# Mutating a minibinder against an Imm-5-like protein

The target was an Imm-5-like domain-containing protein from Bacillota, and the sequence used here may be just one domain of it.

Target sequence: MPTVAKIKIYDIPELRKQLDTLYDKSSQKEIAKWALKLAKHILEQYAPSYETDKTILKGYSINECWQKGIMIKMYDLRQVGFSIHRLAKEQESNIICMALRVVGQAVGTAHMKEHGMVASDYAIKCCNIAYPNNKDKVEQERLWQINELRKICSETDKRDL

Starting design, a 63-residue minibinder: QPLTEDERFKQRAERQFARAERKVAAKAAGEEVEEEEDDDDEEFDSEDDLIFLGPWLMPYLRQ

Folding the sequences together gives this model.
Amino acid sequence: MPTVAKIKIYDIPELRKQLDTLYDKSSQKEIAKWALKLAKHILEQYAPSYETDKTILKGYSINECWQKGIMIKMYDLRQVGFSIHRLAKEQESNIICMALRVVGQAVGTAHMKEHGMVASDYAIKCCNIAYPNNKDKVEQERLWQINELRKICSETDKRDL
Amino acid sequence: QPLTEDERFKQRAERQFARAERKVAAKAAGEEVEEEEDDDDEEFDSEDDLIFLGPWLMPYLRQ
């Protein structure tokens, strides 16, 4: 089933469809790894002061443990996800808020892979805020997302050998 | 039989989701929401809140 963006964004439909097709074929572990890279990519650009936030780093750590097959408590992951959501809501800056929503959704991919496409759409919202009506910036972001997911899927195939 | 930490978290989140759902629906209909009757710390009243809450609760919600 194709996904649709749940938030209003200025996007390139053909590129979102390409990403969605890749996402559909990807495992939850591949999506979780990809989503954490997306979160870091977005924080670096739009909210660099949050790159060292302890709650966010804990969320990354729990998600990474899950990716490695290490037992985690889903309660701990959810508490971190809720904390990041609250942090986002508290921001006066709309772009920082949206960047933190990318992070919260990305951390959630250890729970369900569906968080990943939501994170990708919030990343486009960041672009829309930073560069209003700028198709080239949207294209750059969607291509980054597609290329990174392709790389991750290729890496997973090599490791499974 | 006491609730586990996960069960307690689920119950709180379900209450918050139901409240947010009512607030979002009332806002879309142009209605005033009954406010302030809830002492909870968190306010969930937007589509972004529902987008956040829904997937976290999906394994536990009845559809």

The site lay mostly on the target's helices. It included positively charged side chains (K6, R78, R86, K89, R101), aromatic rings (Y75, F82, Y122), histidines (H85, H111, H115), nonpolar residues such as L77, M112 and V118, and the acidic E114.

Every structure and every verdict on binding below came from computation, with no experimental measurement behind it. Each round applied one or more mutations to the working design, meaning the best binder up to that point, and was judged against it.

## Round 1: E42M

A glutamate in the binder's loop became methionine. The starting design could not be placed reliably on the target, so E42 had no known partners.

The modelled interface improved, and E42M entered the working design. The binder now had a defined position, with M42 lying against target H85, R86 and K89. Glutamate might seem the natural partner for such basic residues, but arginine and lysine also have long hydrocarbon stems. Methionine probably suited the surface formed by those stems and the histidine ring.

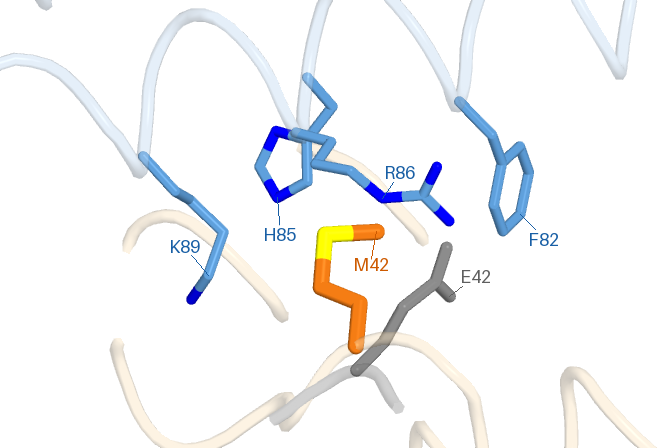
E42M is shown with the old side chain in gray, the new one in orange, and target F82, H85, R86 and K89 in blue. Throughout, dashed lines are the polar contacts of just the one model drawn; the description keeps to bonds found in a majority of the models.

## Round 2: E5S, D41Q and P59Q

These mutations were spread across the binder. E5, in helix 1, rested on target Y75 and formed a salt bridge with R78. D41, in the loop, grazed target R86, and P59, in helix 2, touched target H111.

Computed binding went down, and the set was dropped. The variant had no dependable placement from which to read contacts. Removing acidic groups near arginines may have cost electrostatic attraction, although the proline change could also have contributed.

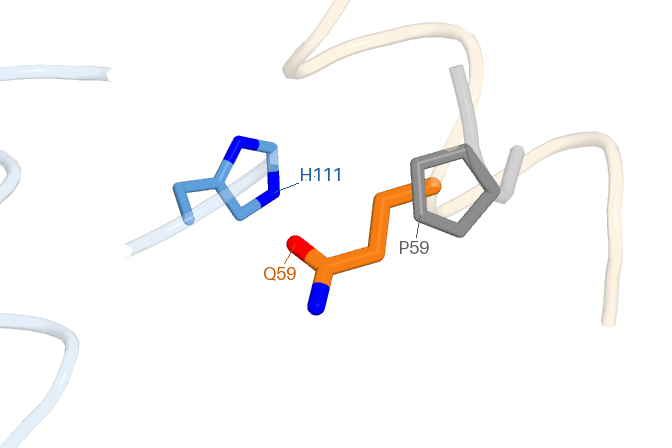
P59Q is drawn beside target H111.

## Round 3: F9W, D41S and L53D

Binder F9, in helix 1, lay against target R78 and F82, and binder L53, in helix 2, met that same F82. This round enlarged the first, made the second acidic, and put serine at loop position 41, near target R86.

The modelled interface deteriorated sharply, so the working design stood. No clear binding arrangement emerged. A carboxylate against a phenyl ring is a plausible culprit, since it gives up water without gaining a polar partner, but L53D was not tested alone.

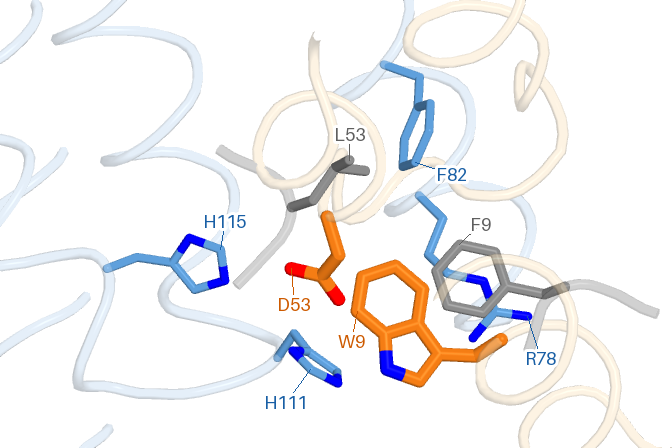
F9W and L53D are overlaid on the working design's pose, with target R78, F82, H111 and H115.

## Round 4: D41E

The binder's loop aspartate, which only brushed target R86, was lengthened by one methylene group while keeping its charge.

This was predicted to weaken binding and was not kept. The binder's position became uncertain, a result that so marginal a contact does not explain.

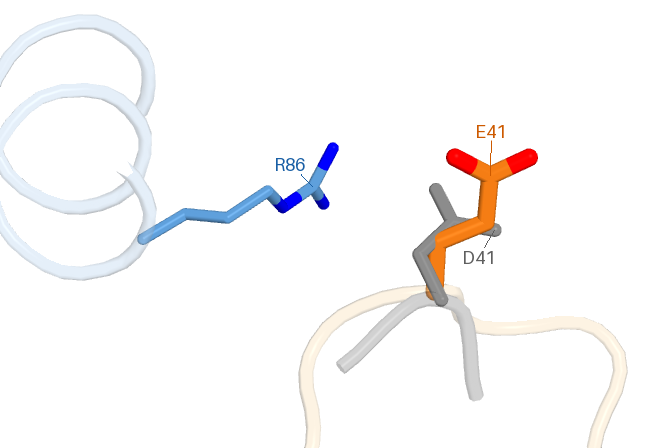
D41E appears next to target R86.

## Round 5: F9Y, D49Q and P59D

Binder D49, in helix 2, hydrogen-bonded to target H85 and lay along K89, forming a salt bridge with it. It became a neutral amide. Meanwhile, binder F9 gained a hydroxyl near target R78 and F82, and binder P59, beside target H111, became acidic.

The variant underperformed badly in silico and was discarded. It could not be positioned with confidence. Losing the charge opposite K89 may have mattered, though the three effects could not be separated.

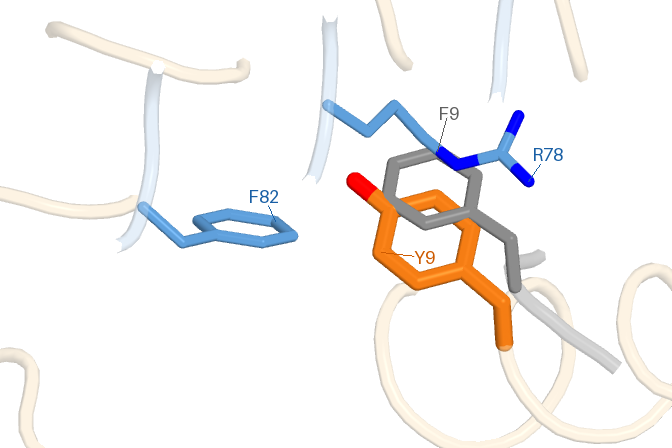
F9Y is shown with target R78 and F82.

## Round 6: I51L

In helix 2, binder I51 touched target K6, I7 and Y122. Leucine has the same size but branches one carbon farther from the backbone.

Computed binding fell, and isoleucine stayed. The variant gave no trustworthy complex to inspect. Because the two residues are similarly hydrophobic, side-chain shape was the likelier cause.

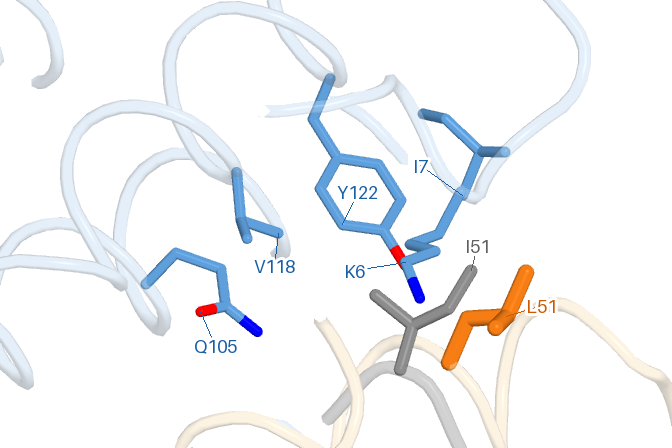
I51L is drawn among target K6, I7, Q105, V118 and Y122.

## Round 7: F9V

Binder F9, whose ring rested on target R78 and F82, was replaced by the smaller valine, with no other change.

The modelled interface deteriorated, so F9 was retained. No reliable placement was found. Valine probably lacked the reach and flat face that let phenylalanine meet both an arginine and another ring, and it is also a poor helix former.

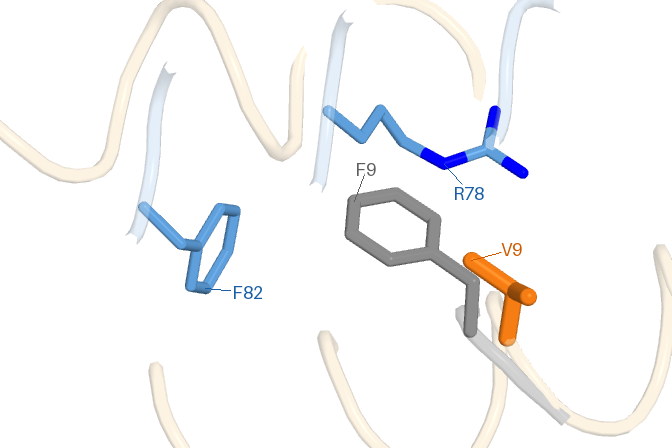
F9V is superimposed on the working design's pose near target R78 and F82.

## Round 8: D49E

This mutation lengthened binder D49, the helix 2 partner of target H85 and K89, while preserving its negative charge.

The variant underperformed in silico and was set aside. Its contacts could not be assigned with confidence. Charge alone appeared insufficient here, perhaps because the shorter aspartate held its carboxylate at a distance that suited both partners.

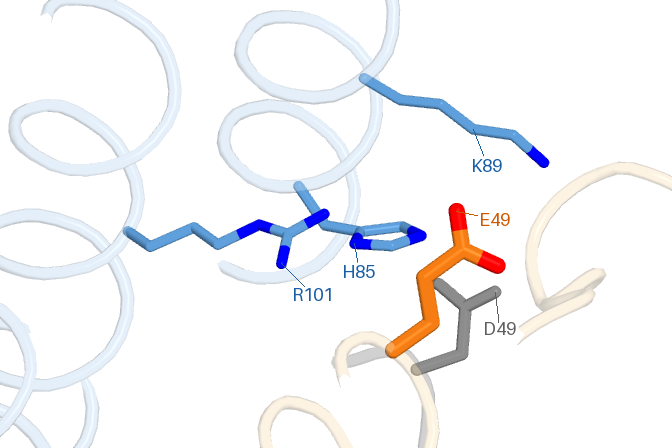
D49E appears with target H85, K89 and R101.

## Round 9: F44H, D48G and L53F

Binder F44, in the loop, and L53, in helix 2, both leaned on target F82. Binder D48, also in helix 2, sat against target R101 and Y122 and hydrogen-bonded to the tyrosine. The mutations made position 44 more polar, removed the side chain at 48 and enlarged 53.

Computed binding dropped steeply, and none was carried forward. The binder no longer had a well-defined position. Glycine cannot make that side-chain hydrogen bond and tends to loosen helices, while the other changes may have disturbed the fit around F82.

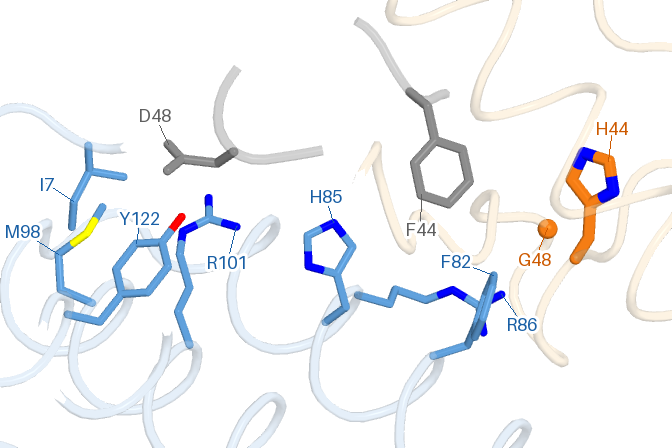
D48G and F44H are laid onto the working design's pose, with target I7, F82, H85, R86, M98, R101 and Y122.

## Round 10: W56Y

Binder W56 extended from helix 2 to touch target L77, R78, F82, G108, H111 and H115. It was exchanged for another aromatic residue, tyrosine.

The exchange was predicted to weaken binding, and tryptophan remained. The resulting complex was too uncertain to interpret. Tyrosine's single ring probably could not cover the broad pocket spanned by tryptophan's fused rings.

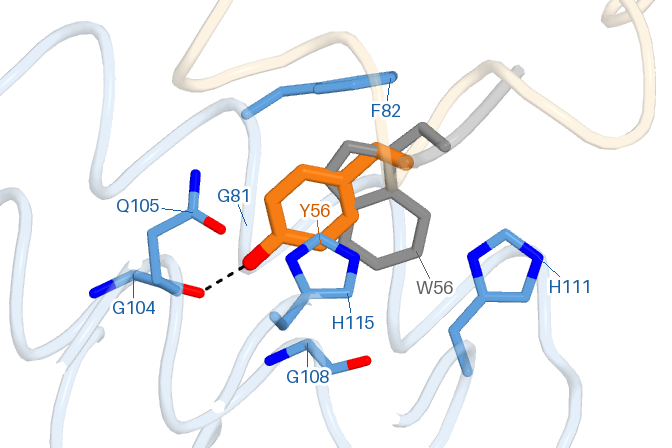
W56Y is shown among target G81, F82, G104, Q105, G108, H111 and H115.

## Round 11: F52R

Arginine replaced binder F52, a helix 2 residue that lay over target G81, F82 and H85.

Computed binding declined, leaving the working design as it was. The variant found no convincing placement. Glycine leaves a shallow hollow on a helix surface that a flat ring can cover, and a flexible, polar side chain probably covered it less well. Positive charge may also have been unwelcome on this basic surface.

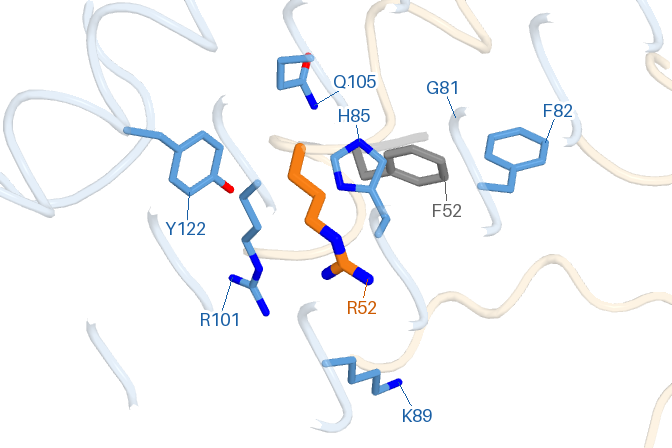
F52R is drawn with target G81, F82, H85, K89, R101, Q105 and Y122.

## Round 12: Q11R, P55T and P59Y

Binder Q11, in helix 1, had no consistent contact with the target. The two prolines sat in helix 2, with P55 against target H115 and P59 against target H111.

The modelled interface improved greatly, and all three mutations joined the working design. R11 still had no steady partner, T55 kept the H115 contact, and Y59 reached target M112 as well as H111. Elsewhere, binder D48 gained a salt bridge with target R101 and binder R62 settled against M112, while binder I51 lost touch with target Y122. Replacing proline may have let the helix seat differently, but no single mutation could be credited.

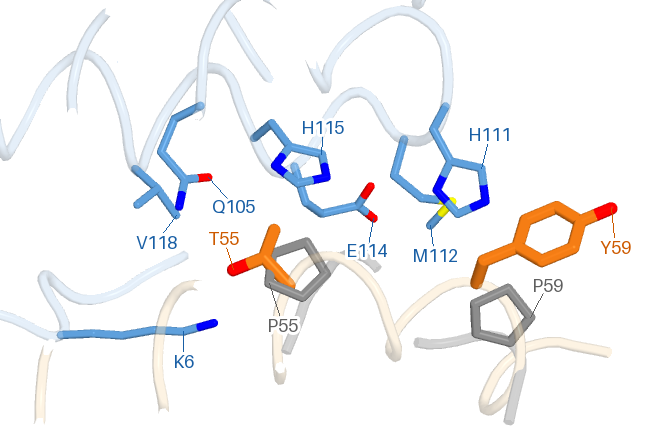
P55T and P59Y appear with target K6, Q105, H111, M112, E114, H115 and V118.

## Round 13: M42I, T55A and Y59P

Binder M42, which spanned target H85, R86 and K89, became the branched isoleucine. In helix 2, T55, against target H115, shrank to alanine, and Y59, against target H111 and M112, returned to proline.

This combination was predicted to weaken binding substantially and was rejected. I42 touched only R86, and A55 merely skimmed target Q105, H111 and H115, whereas P59 kept the tyrosine's partners. Binder E5 also lost its salt bridge with target R78, and binder W56 its contact with target F82. Reduced packing at positions 42 and 55 seemed the likeliest explanation.

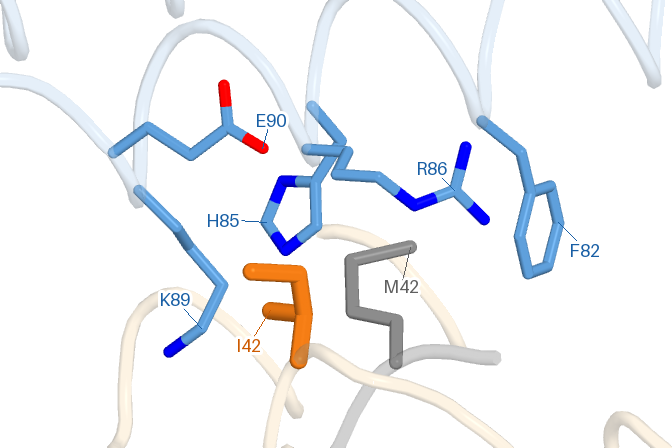
M42I is shown beside target F82, H85, R86, K89 and E90.

## Round 14: T55L, M58L and Y59P

All three mutations lay in the binder's helix 2. Leucine replaced T55, which touched target H115, and M58, which touched target E114. Y59, against target H111 and M112, again became proline.

The variant outperformed the working design in silico and took its place. L55 reached target E114, H115 and V118, L58 met M112 as well as E114, and P59 held on to H111 and M112. Tyrosine at 59 was therefore dispensable in this setting. The leucines' wider nonpolar coverage probably supplied the gain, although neither was tested separately.

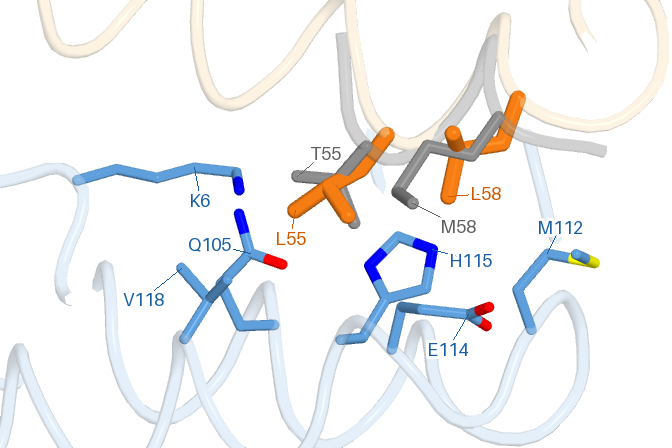
T55L and M58L are drawn with target K6, Q105, M112, E114, H115 and V118.

## Round 15: E5V, F9D and L55T

In helix 1, valine replaced binder E5, the partner of target Y75 and R78, and aspartate replaced F9, which rested on target R78 and F82. Binder L55, against target E114, H115 and V118, went back to threonine.

Computed binding fell by a wide margin, and the mutations were dropped. V5 made no lasting contact, while D9 formed a salt bridge with R78 but no longer touched F82. T55 stayed against H115 and made hydrogen bonds to target Q105 and, through the backbone, to H115. Binder D6 lost its salt bridge with R78, and binder W56 came away from F82. The new polar bonds apparently did not repay the lost packing and salt bridges.

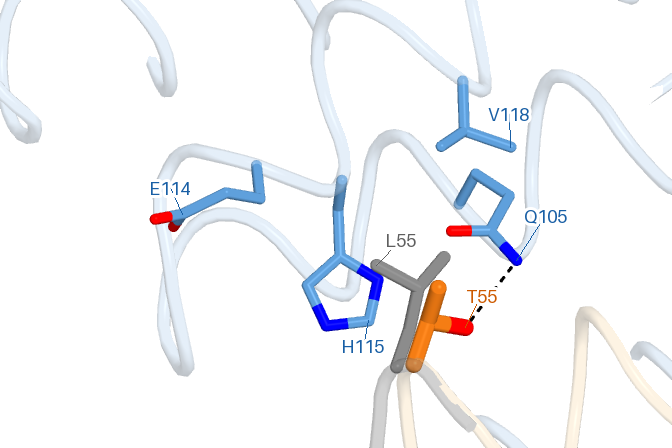
L55T appears with target Q105, E114, H115 and V118.

## Round 16: F52Q

Binder F52, the ring covering target G81, F82 and H85, became a neutral, polar glutamine.

The modelled interface deteriorated severely, so phenylalanine was kept. Q52 still touched F82 and H85 and added a hydrogen bond to target Q105, but it no longer reached G81. Binder D49 also stopped packing against target K89. Together with F52R, this suggested that the position depended on a broad nonpolar face, for which a hydrogen bond was a poor substitute.

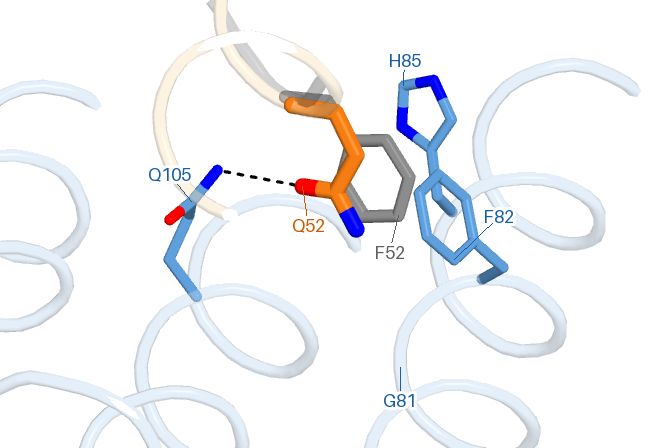
F52Q is shown with target G81, F82, H85 and Q105.

## The final design

The best design overall came from round 14 and differed from the start by Q11R, E42M, P55L and M58L. It far outperformed the starting design in silico, and its interface was predicted with confidence.

Final sequence: QPLTEDERFKRRAERQFARAERKVAAKAAGEEVEEEEDDDDMEFDSEDDLIFLGLWLLPYLRQ

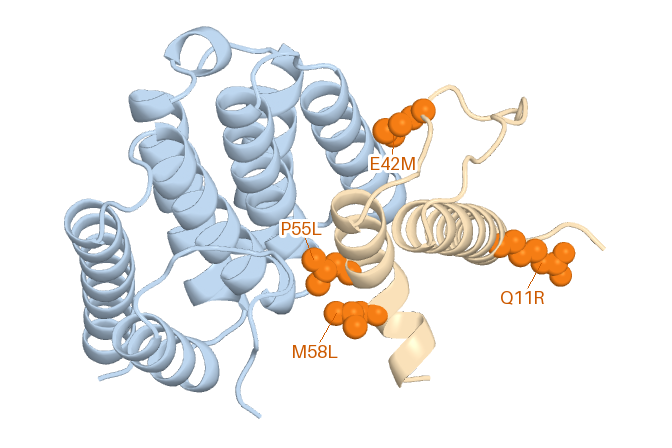
The whole final complex shows the target in pale blue and the binder in pale orange, with the side chains that differ from the start as orange spheres.

## What this target wants from a binder

The predictions favored a nonpolar core around target F82, built from binder F9, F44, F52, L53 and W56. The clearest evidence supported phenylalanine at 9 and 52 and tryptophan at 56, where every single mutation tried lowered computed binding. Beside that core, they favored nonpolar side chains of suitable reach and shape: methionine at 42, isoleucine at 51 and, as part of a combined change, leucines at 55 and 58. Position 59 accommodated proline or tyrosine, and R11 had no evident role at the interface.

Around the rim, the models favored acidic residues facing the target's positive charges. Binder E5 and D6 paired with target R78, D41 with target R86, D45 and D49 with target K89, and D48 with target R101. At 41 and 49, aspartate was preferred to glutamate.

The predictions argued against shrinking the core rings, putting polar or charged groups against target F82, and giving up broad packing for a new hydrogen bond or salt bridge. Even conservative swaps lowered computed binding, so side-chain length and branching deserved as much attention as chemical class.